An arginine stands out from a helix on our target, with a glutamate and a tyrosine of the binder against it. The target is a putative NAD(P)H nitroreductase from Paenibacillaceae, and the binder is a nanobody of 122 residues.

Here is the target: MEVGYKGIATTVRERRTINDFNGQPVSKEVLIELLNDAVWAPFHSKTEPWRFILFHGDGRRQFSDAVLRTYSQEKREQYADRVSDTYCNVVPVHLLVLIREELRQKEWEEAFAAASALIQNLQLLAWERKIGVVWKTNDYNENSEFREGTGVKPGEKVVGTLHMGYFDPKKVRRAKPRTPAETLITWVDS

And here is the starting nanobody: AVQLQASGGGFVQPGGSLRLSCAASGFDLNEYASNWFRQAPGKEREFVSEIRYISDRIYYADSVKGRFTISRDNSKNTVYLQMNSLRAEDTATYYCAKVPYVPPLAEEDNYWGQGTQVTVSS

This is the structural model for those sequences.
């Protein structure tokens, strides 16, 4: 693929979830640029509902340890080395996208939608830089050991755990086809 | 459709060799690593080896390092386990599996094939 600008529609269609990475580090400067653009997602509250916890470089050990604390002894014995290598060495970036606690369900739903829009912005922006993302919504997000270990505050909701890194475009399969949107429309035009 | 077929088991004397094969289809190599596990009678299933497509990582359980070699042929959608210097304690049913690259949250996210029996006896 030659260097150049692609239209937004092309990026939306071509972006793929990337689950494994080539080991190249992602600089803090690039991550800041990506987030500064991604935060232009719309939101309804008076102030931005989101915050971020980003694990980078040696700090990835903290993320890995927090995940491993949620494992049973049996699971740790079987998986700990692979989990540690993946989170500390293979994946250069772990990003928690959080929303603050809200007292009303409507406000929680609006914040969740806003953060999800931010996450999609981020995934598209990253793709244009050849940075792949997988967006996980893991059961351990509610586990007190994971939350304490990563710095998620009481009452905050983890909207997503994003693993990010450079990838080899030649190893990426095409996206699965989508149901044509016209088959999903109910027209009310009379 | 997702398919995962392990084969190549059999009887072998101590010190002998076998090659196991796992034919797979319907899996995205970007999403799933290929694994071998084994289970001896009365024991829990244990990890043997993993091979990844993108990061080029290969992992082995300590008990098999230096004796077993995992490899793959992407043109045949097949993963192999070359088992050399076999010992009685390697006797087990061997399973191939597809495991998500980003560390697994639970084994229910794995896909398992049917097992193939390896018996090492004098």
């Amino acid at each position: 693929m030659e260097v150049g600008y692609k239209g937004i529609a092309t990026t939306v269609r071509e972006r793929r979830t990337i689950n494994d990475f080539n080991g190249q580090p992602v600089s803090k400067e690039v991550l800041i640029e990506l987030l500064n653009d991604a935060v232009w997602a719309p939101f309804h509250s008076k102030t931005e509902p989101w915050r971020f916890i980003l694990f980078h470089g040696d700090g990835r050990r903290q993320f890995s340890d927090a995940v491993l604390r949620t494992y049973s002894q049996e699971k740790r014995e079987q998986y700990a080395d692979r989990v540690s290598d993946t989170y500390c060495n293979v994946v250069p970036v772990h990003l928690l996208v959080l929303i603050r606690e809200e007292l009303r369900q409507k406000e929680w739903e609006e914040a969740f939608a806003a953060a999800s829009a931010l996450i999609q912005n981020l995934q598209l922006l990253a793709w244009e830089r050849k940075i792949g993302v997988v967006w996980k919504t893991n059961d351990y997000n509610e586990n007190s050991e994971f939350r304490e270990g990563t710095g998620v505050k009481p009452g905050e909701k983890v909207v997503g755990t994003l693993h990010m890194g450079y990838f080899d475009p030649k190893k990426v399969r095409r996206a699965k086809p989508r149901t044509p949107a016209e088959t999903l429309i109910t027209w009310v035009d009379s | 459709a997702v398919q995962l077929q392990a084969s190549g088991g059999g009887f072998v004397q101590p010190g002998g060799s076998l090659r196991l094969s796992c034919a797979a289809s319907g899996f995205d190599l970007n999403e799933y690593a290929s694994n071998w596990f084994r289970q001896a009678p009365g024991k829990e299933r244990e990890f043997v080896s993993e091979i990844r497509y993108i990061s080029d990582r290969i992992y082995y359980a300590d008990s098999v390092k230096g004796r077993f070699t995992i490899s793959r042929d992407n043109s045949k959608n097949t993963v192999y386990l070359q088992m050399n210097s076999l010992r009685a304690e390697d006797t087990a049913t061997y399973y191939c599996a597809k495991v998500p690259y980003v560390p697994p949250l639970a084994e229910e996210d794995n896909y398992w094939g049917q097992g193939t029996q390896v018996t090492v006896s004098s």

Numbering runs sequentially along each chain, with no antibody scheme, so that arginine is the target's Arg82. Its helix also carries Asp85 and Thr86, and a target loop adds Asn19 and Asp20 to the site. Each step makes one swap in the binder and compares it with the baseline, the best design so far. Every structure and outcome here is computed, and none is measured.

## Step 1: Glu107 to Ala

Here's my read on Glu107 to Ala: probably no real difference in predicted affinity. This CDR3 glutamate only grazes the target's Tyr79, and alanine makes no lasting contact, so there seems little to lose. The baseline stays.

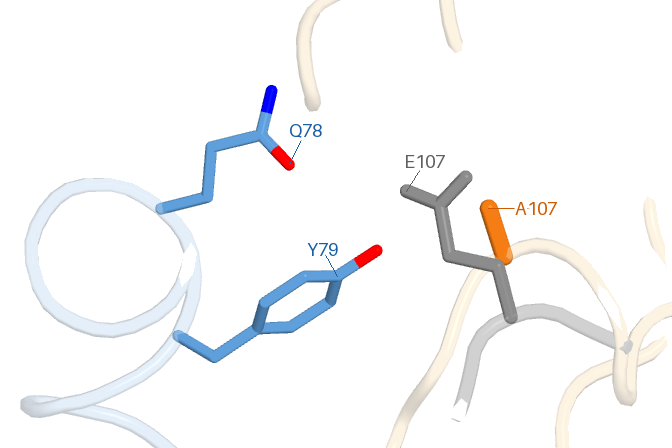
Glu107 to Ala near the target's Gln78 and Tyr79, with the old side chain gray, the new one orange and target residues blue. Each close-up shows one of several predicted models, with close polar atoms joined by dashes; the discussion ignores those that don't recur across predictions.

## Step 2: Glu31 to Gly

Glu31 to Gly, in CDR1, has a neutral influence on predicted binding. Glutamate just brushes the target's Asn19, and glycine brushes Asn19 and Arg173. Elsewhere, the binder's Tyr32 and Ile54 gain contacts while its Pro103 leaves the target's Val83, with no net benefit. We keep Glu31.

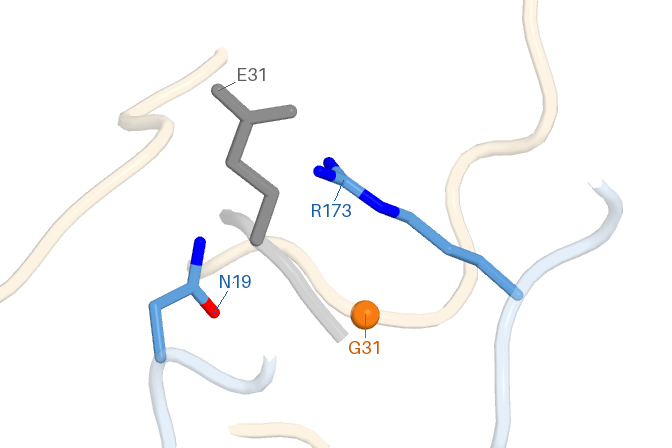
Glu31 to Gly, with the target's Asn19 and Arg173.

## Step 3: Phe27 to Trp

When Phe27 to Trp is introduced, the modelled complex is about as tight as before. This CDR1 phenylalanine hardly reaches the target's Arg173, and the larger tryptophan finds no steady partner. Phe27 stays.

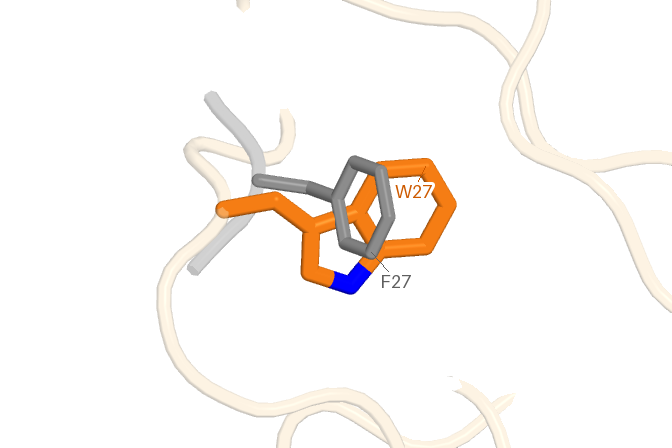
Phe27 to Trp, with no target residue close enough to be drawn.

## Step 4: Leu105 to Tyr

In this binder, Leu105 to Tyr boosts predicted binding. The CDR3 leucine rests on the target's Tyr140, with a backbone hydrogen bond to Lys75. Tyrosine lies instead against the target's Tyr79, Arg82 and Val83, where a broad ring plausibly suits the aromatic neighbor and the arginine's flat end. The binder's Pro104 takes over the bond to Lys75, and its Asn35 gains a hydrogen bond to Arg82. Tyr105 joins the baseline.

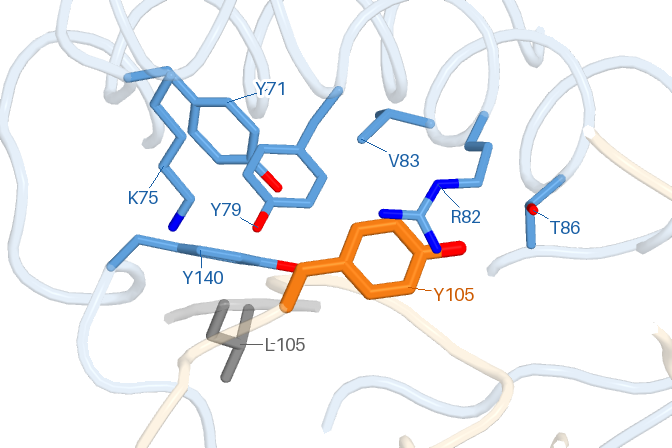
Leu105 to Tyr among target residues including Lys75, Tyr79, Arg82, Val83 and Tyr140.

## Step 5: Val102 to Leu

Against the target, the Val102 to Leu variant is predicted to perform on par with the baseline. This CDR3 valine touches the target's Asn19 and His163, and leucine keeps only His163. The extra carbon apparently buys nothing, so valine remains.

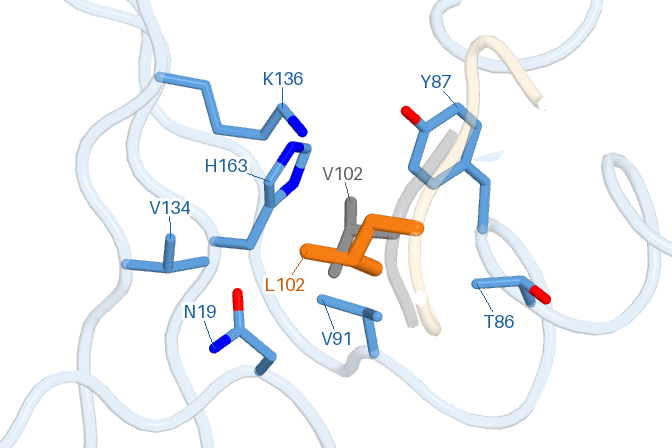
Val102 to Leu, with target residues including Asn19, Tyr87 and His163.

## Step 6: Tyr105 to Met

My read on Tyr105 to Met is a probable loss in predicted affinity. Methionine still reaches the target's Tyr79 and Arg82 but gives up Val83. The hydrogen bonds that arrived with tyrosine, from the binder's Asn35 and Pro104, also go. With leucine and methionine both ranking below tyrosine, I infer that a rigid ring fits this helix better than a flexible nonpolar chain. We keep Tyr105.

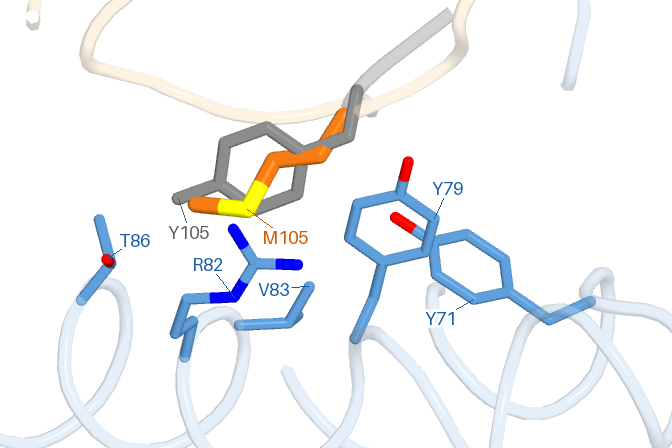
Tyr105 to Met beside target residues including Tyr79, Arg82 and Val83.

## Step 7: Arg57 to Tyr

Arg57 to Tyr, in CDR2, is predicted to disfavor binding. Arginine lies against the target's Val90 and forms a salt bridge with Asp85. Tyrosine keeps Val90 but offers Asp85 only an uncharged hydrogen bond, and the binder's Arg52 and Tyr59 lose their hydrogen bonds to the same helix. A positive charge probably suits this acidic spot, and Arg57 stays.

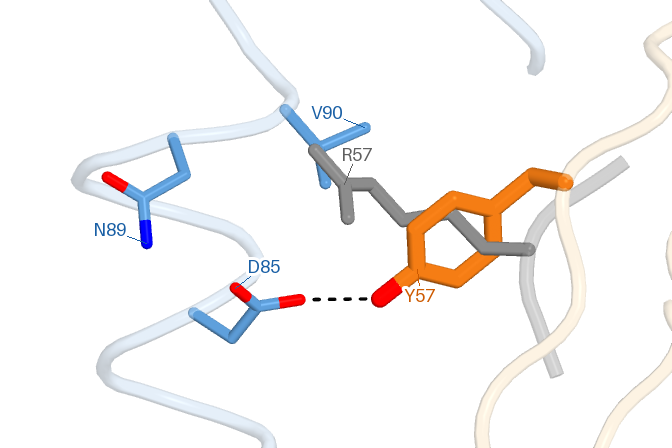
Arg57 to Tyr, with the target's Asp85, Asn89 and Val90.

## Step 8: Ser55 to Arg

When Ser55 to Arg is introduced, the modelled complex is weaker. This CDR2 serine holds the target's Asp20 through backbone and side-chain hydrogen bonds. You might expect arginine to pair with that aspartate, but it settles against the target's Asn22 and those bonds disappear. It seems too long for a job that a small hydroxyl does at close range. Serine remains.

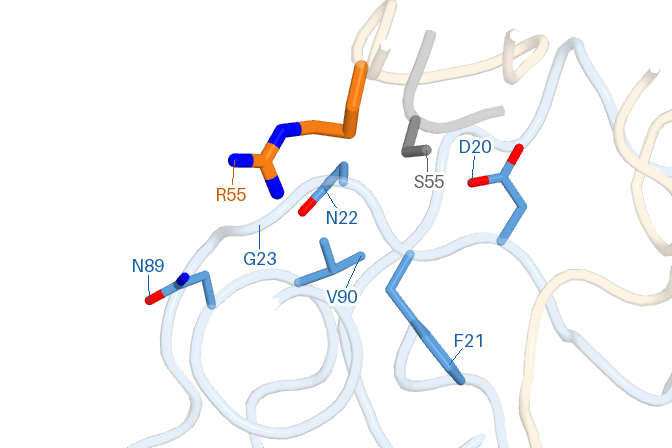
Ser55 to Arg near target residues including Asp20, Phe21 and Asn22.

## Step 9: Ala106 to Asn

In this binder, Ala106 to Asn is expected to boost binding. The CDR3 alanine has no lasting contact with the target, whereas asparagine forms a hydrogen bond to the target's Lys75. An amide oxygen is a natural acceptor for lysine, and since no other contact changes, that bond is the likely reason. We carry Asn106 forward.

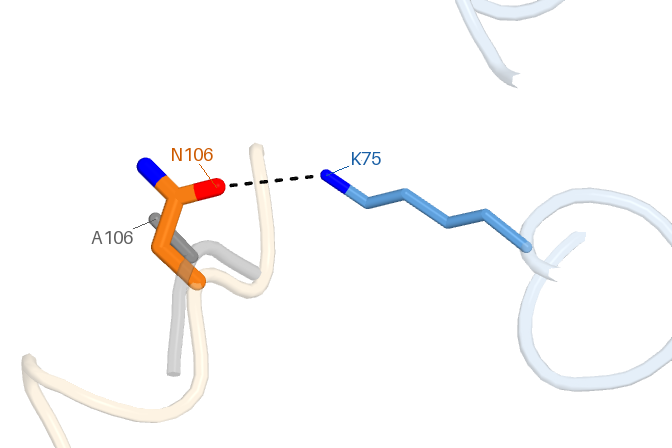
Ala106 to Asn, with the target's Lys75.

## Step 10: Val102 to Ala

The Val102 to Ala variant comes out level with the baseline in predicted binding. Alanine gives up valine's contacts with the target's Asn19 and His163, but the binder's Pro103 and Tyr105 gain backbone hydrogen bonds to the target's Lys136 and Lys75, respectively. The loop may be compensating. Both a larger and a smaller side chain are tolerated here, and Val102 stays.

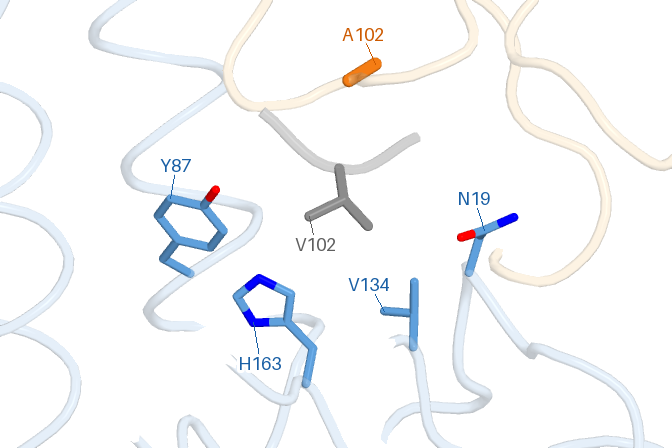
Val102 to Ala, with the target's Asn19, Tyr87, Val134 and His163.

## Step 11: Phe27 to Glu

Here's my read on Phe27 to Glu: probably no real change in computed affinity. Phenylalanine has no steady partner, while glutamate forms a salt bridge with the target's Lys176. The binder's Asp28 and Glu31 also pair with the target's Arg173, though Asp28 lets go of the target's Arg16. The new charge pairs bring no clear benefit, perhaps because water competes for them. The baseline is unchanged.

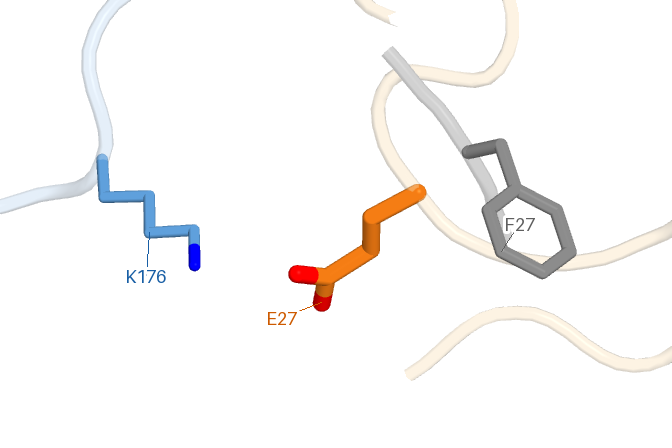
Phe27 to Glu and the target's Lys176, with the old binder laid onto the new pose.

## Step 12: Tyr101 to Val

Tyr101 to Val, within CDR3, favors binding in the prediction. Both side chains sit against the target's Asn19 and Asp20. With valine, however, the binder's Asn30 gains hydrogen bonds to the backbone of those same residues, while its Asp28 loses the salt bridge to the target's Arg16. My inference is that the smaller side chain lets CDR1 approach this target loop. Val101 enters the baseline.

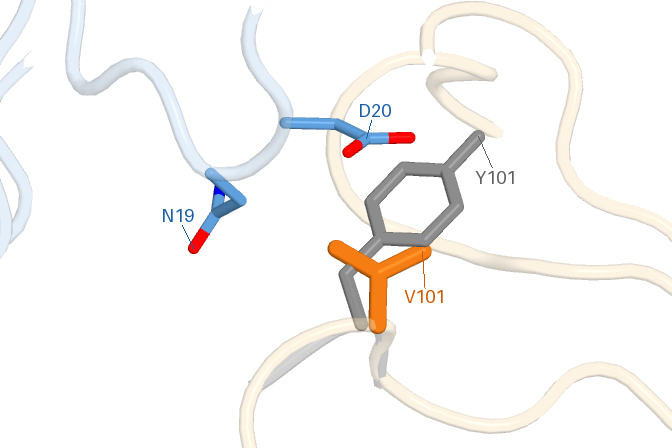
Tyr101 to Val, with the target's Asn19 and Asp20.

## Step 13: Pro104 to Phe

With Pro104 to Phe, the complex is predicted to be weaker. This CDR3 proline nestles against the target's Asn138 and Tyr140, with backbone hydrogen bonds to Tyr71 and Lys75. Phenylalanine abandons all of these for the target's Tyr79, Arg82, Val83 and Thr86, largely the surface that the binder's Tyr105 covers in the baseline. The large ring probably disturbs the seating of the loop, and we keep proline.

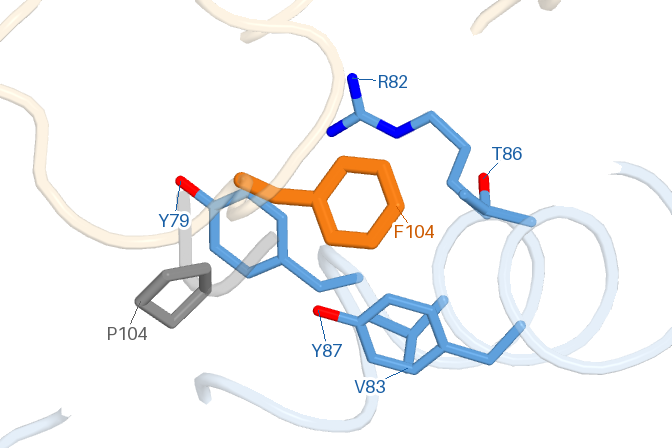
Pro104 to Phe, with the old binder laid onto the new pose, beside the target's Tyr79, Arg82, Val83, Thr86 and Tyr87.

## Step 14: Arg52 to Asn

In this binder, Arg52 to Asn sharply reduces predicted binding. The CDR2 arginine donates a hydrogen bond to the target's Thr86, while the shorter asparagine touches the target's Asp20 instead. The binder's Asn30 also loses its bonds to the target's Asn19 and Asp20. Arginine's reach probably matters, although new contacts form elsewhere, so the contacts don't fully explain the size of the drop. Arg52 stays.

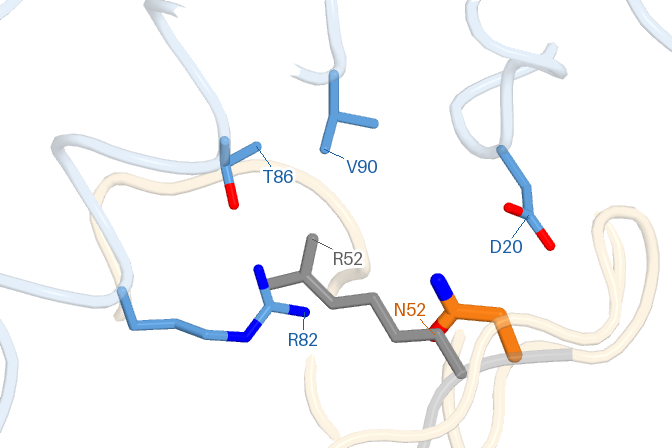
Arg52 to Asn, with the target's Asp20, Arg82, Thr86 and Val90.

## Step 15: Ser55 to Asp

Against the target, the Ser55 to Asp variant is predicted to perform far worse than the baseline. Serine's hydrogen bonds to the target's Asp20 vanish, and aspartate finds no stable contact. Arginine loses those bonds too, but aspartate also brings a negative charge near Asp20, which may explain the heavier penalty. We keep Ser55.

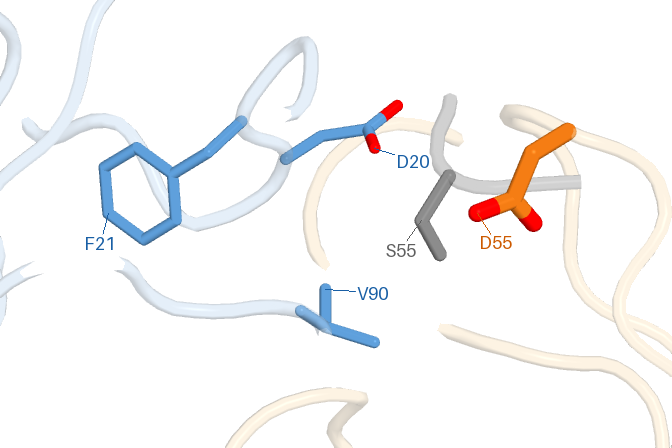
Ser55 to Asp, with the target's Asp20, Phe21 and Val90.

## Step 16: Glu50 to Leu

My read on Glu50 to Leu is probably a large loss in predicted affinity. This CDR2 glutamate forms the salt bridge with the target's Arg82. Leucine still touches the arginine but cannot answer its charge, and the binder's Asn35 and Phe47 lose hold of it as well. Covering a charge without a partner is likely to be costly. Glu50 remains.

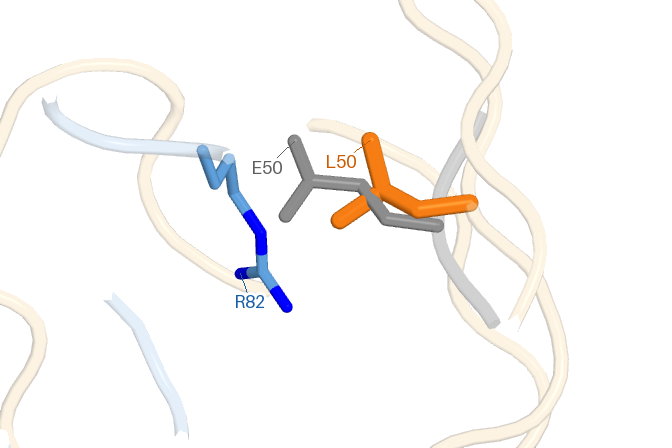
Glu50 to Leu, with the target's Arg82.

## Step 17: Pro104 to Glu

When Pro104 to Glu is introduced, the modelled complex is much weaker. Glutamate keeps the backbone bond to the target's Lys75 and lies against Lys136 and Asn138, but it loses Tyr71 and Tyr140 and forms no salt bridge. Since an aromatic and an acidic replacement both fall short, I suspect that proline's compact ring both fits this spot and shapes the loop. Pro104 stays.

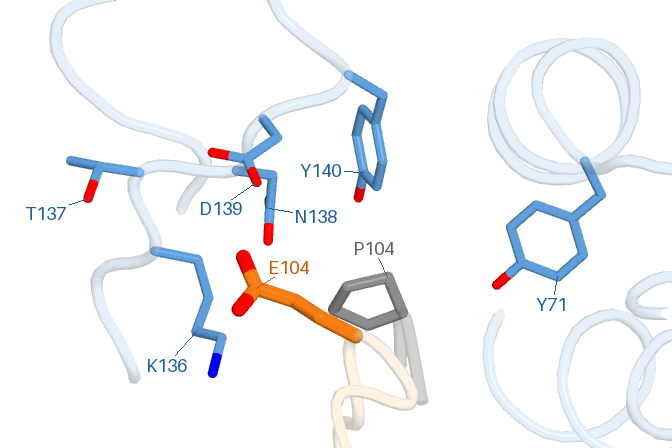
Pro104 to Glu among target residues including Tyr71, Lys136, Asn138 and Tyr140.

## What this target wants

The best design of the series carries Leu105 to Tyr, Ala106 to Asn and Tyr101 to Val. Its predicted binding is far better than that of the start, and its interface is modelled with confidence, though whether it really binds is unknown.

Here is its sequence: AVQLQASGGGFVQPGGSLRLSCAASGFDLNEYASNWFRQAPGKEREFVSEIRYISDRIYYADSVKGRFTISRDNSKNTVYLQMNSLRAEDTATYYCAKVPVVPPYNEEDNYWGQGTQVTVSS

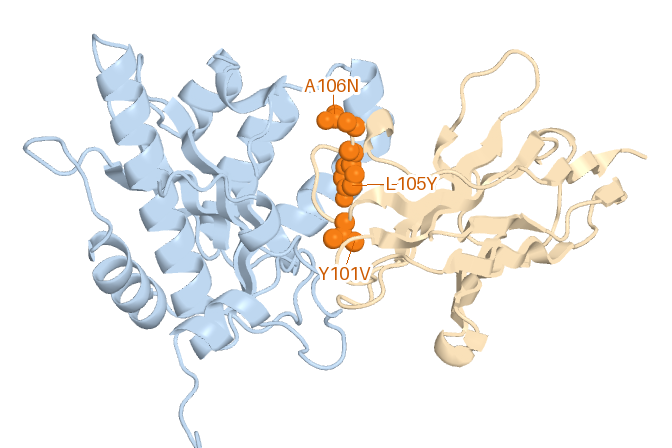
The whole final complex, with the target pale blue, the binder pale orange and the side chains that differ from the start as orange spheres.

In CDR2, the predictions favor closely matched polar chemistry. That means an acid at binder position 50 for the target's Arg82, a long arginine at 52 to reach Thr86, a small serine at 55 for Asp20, and a positive charge at 57 for Asp85.

In CDR3, they mostly favor shape. They prefer a compact valine at binder position 101 beside the target's Asn19 and Asp20, proline at 104 against Asn138 and Tyr140, and an aromatic ring at 105 across Tyr79, Arg82 and Val83, followed by a hydrogen-bond acceptor at 106 for Lys75. Binder positions 27, 31, 102 and 107 tolerate the swaps tried.

The predictions argue against replacing that proline, trading the ring at 105 for a flexible chain, or putting a long side chain at 55. The heaviest predicted penalties come from placing an acid at 55 or 104, shortening the binder's Arg52 to asparagine, and leaving the target's Arg82 without its countercharge.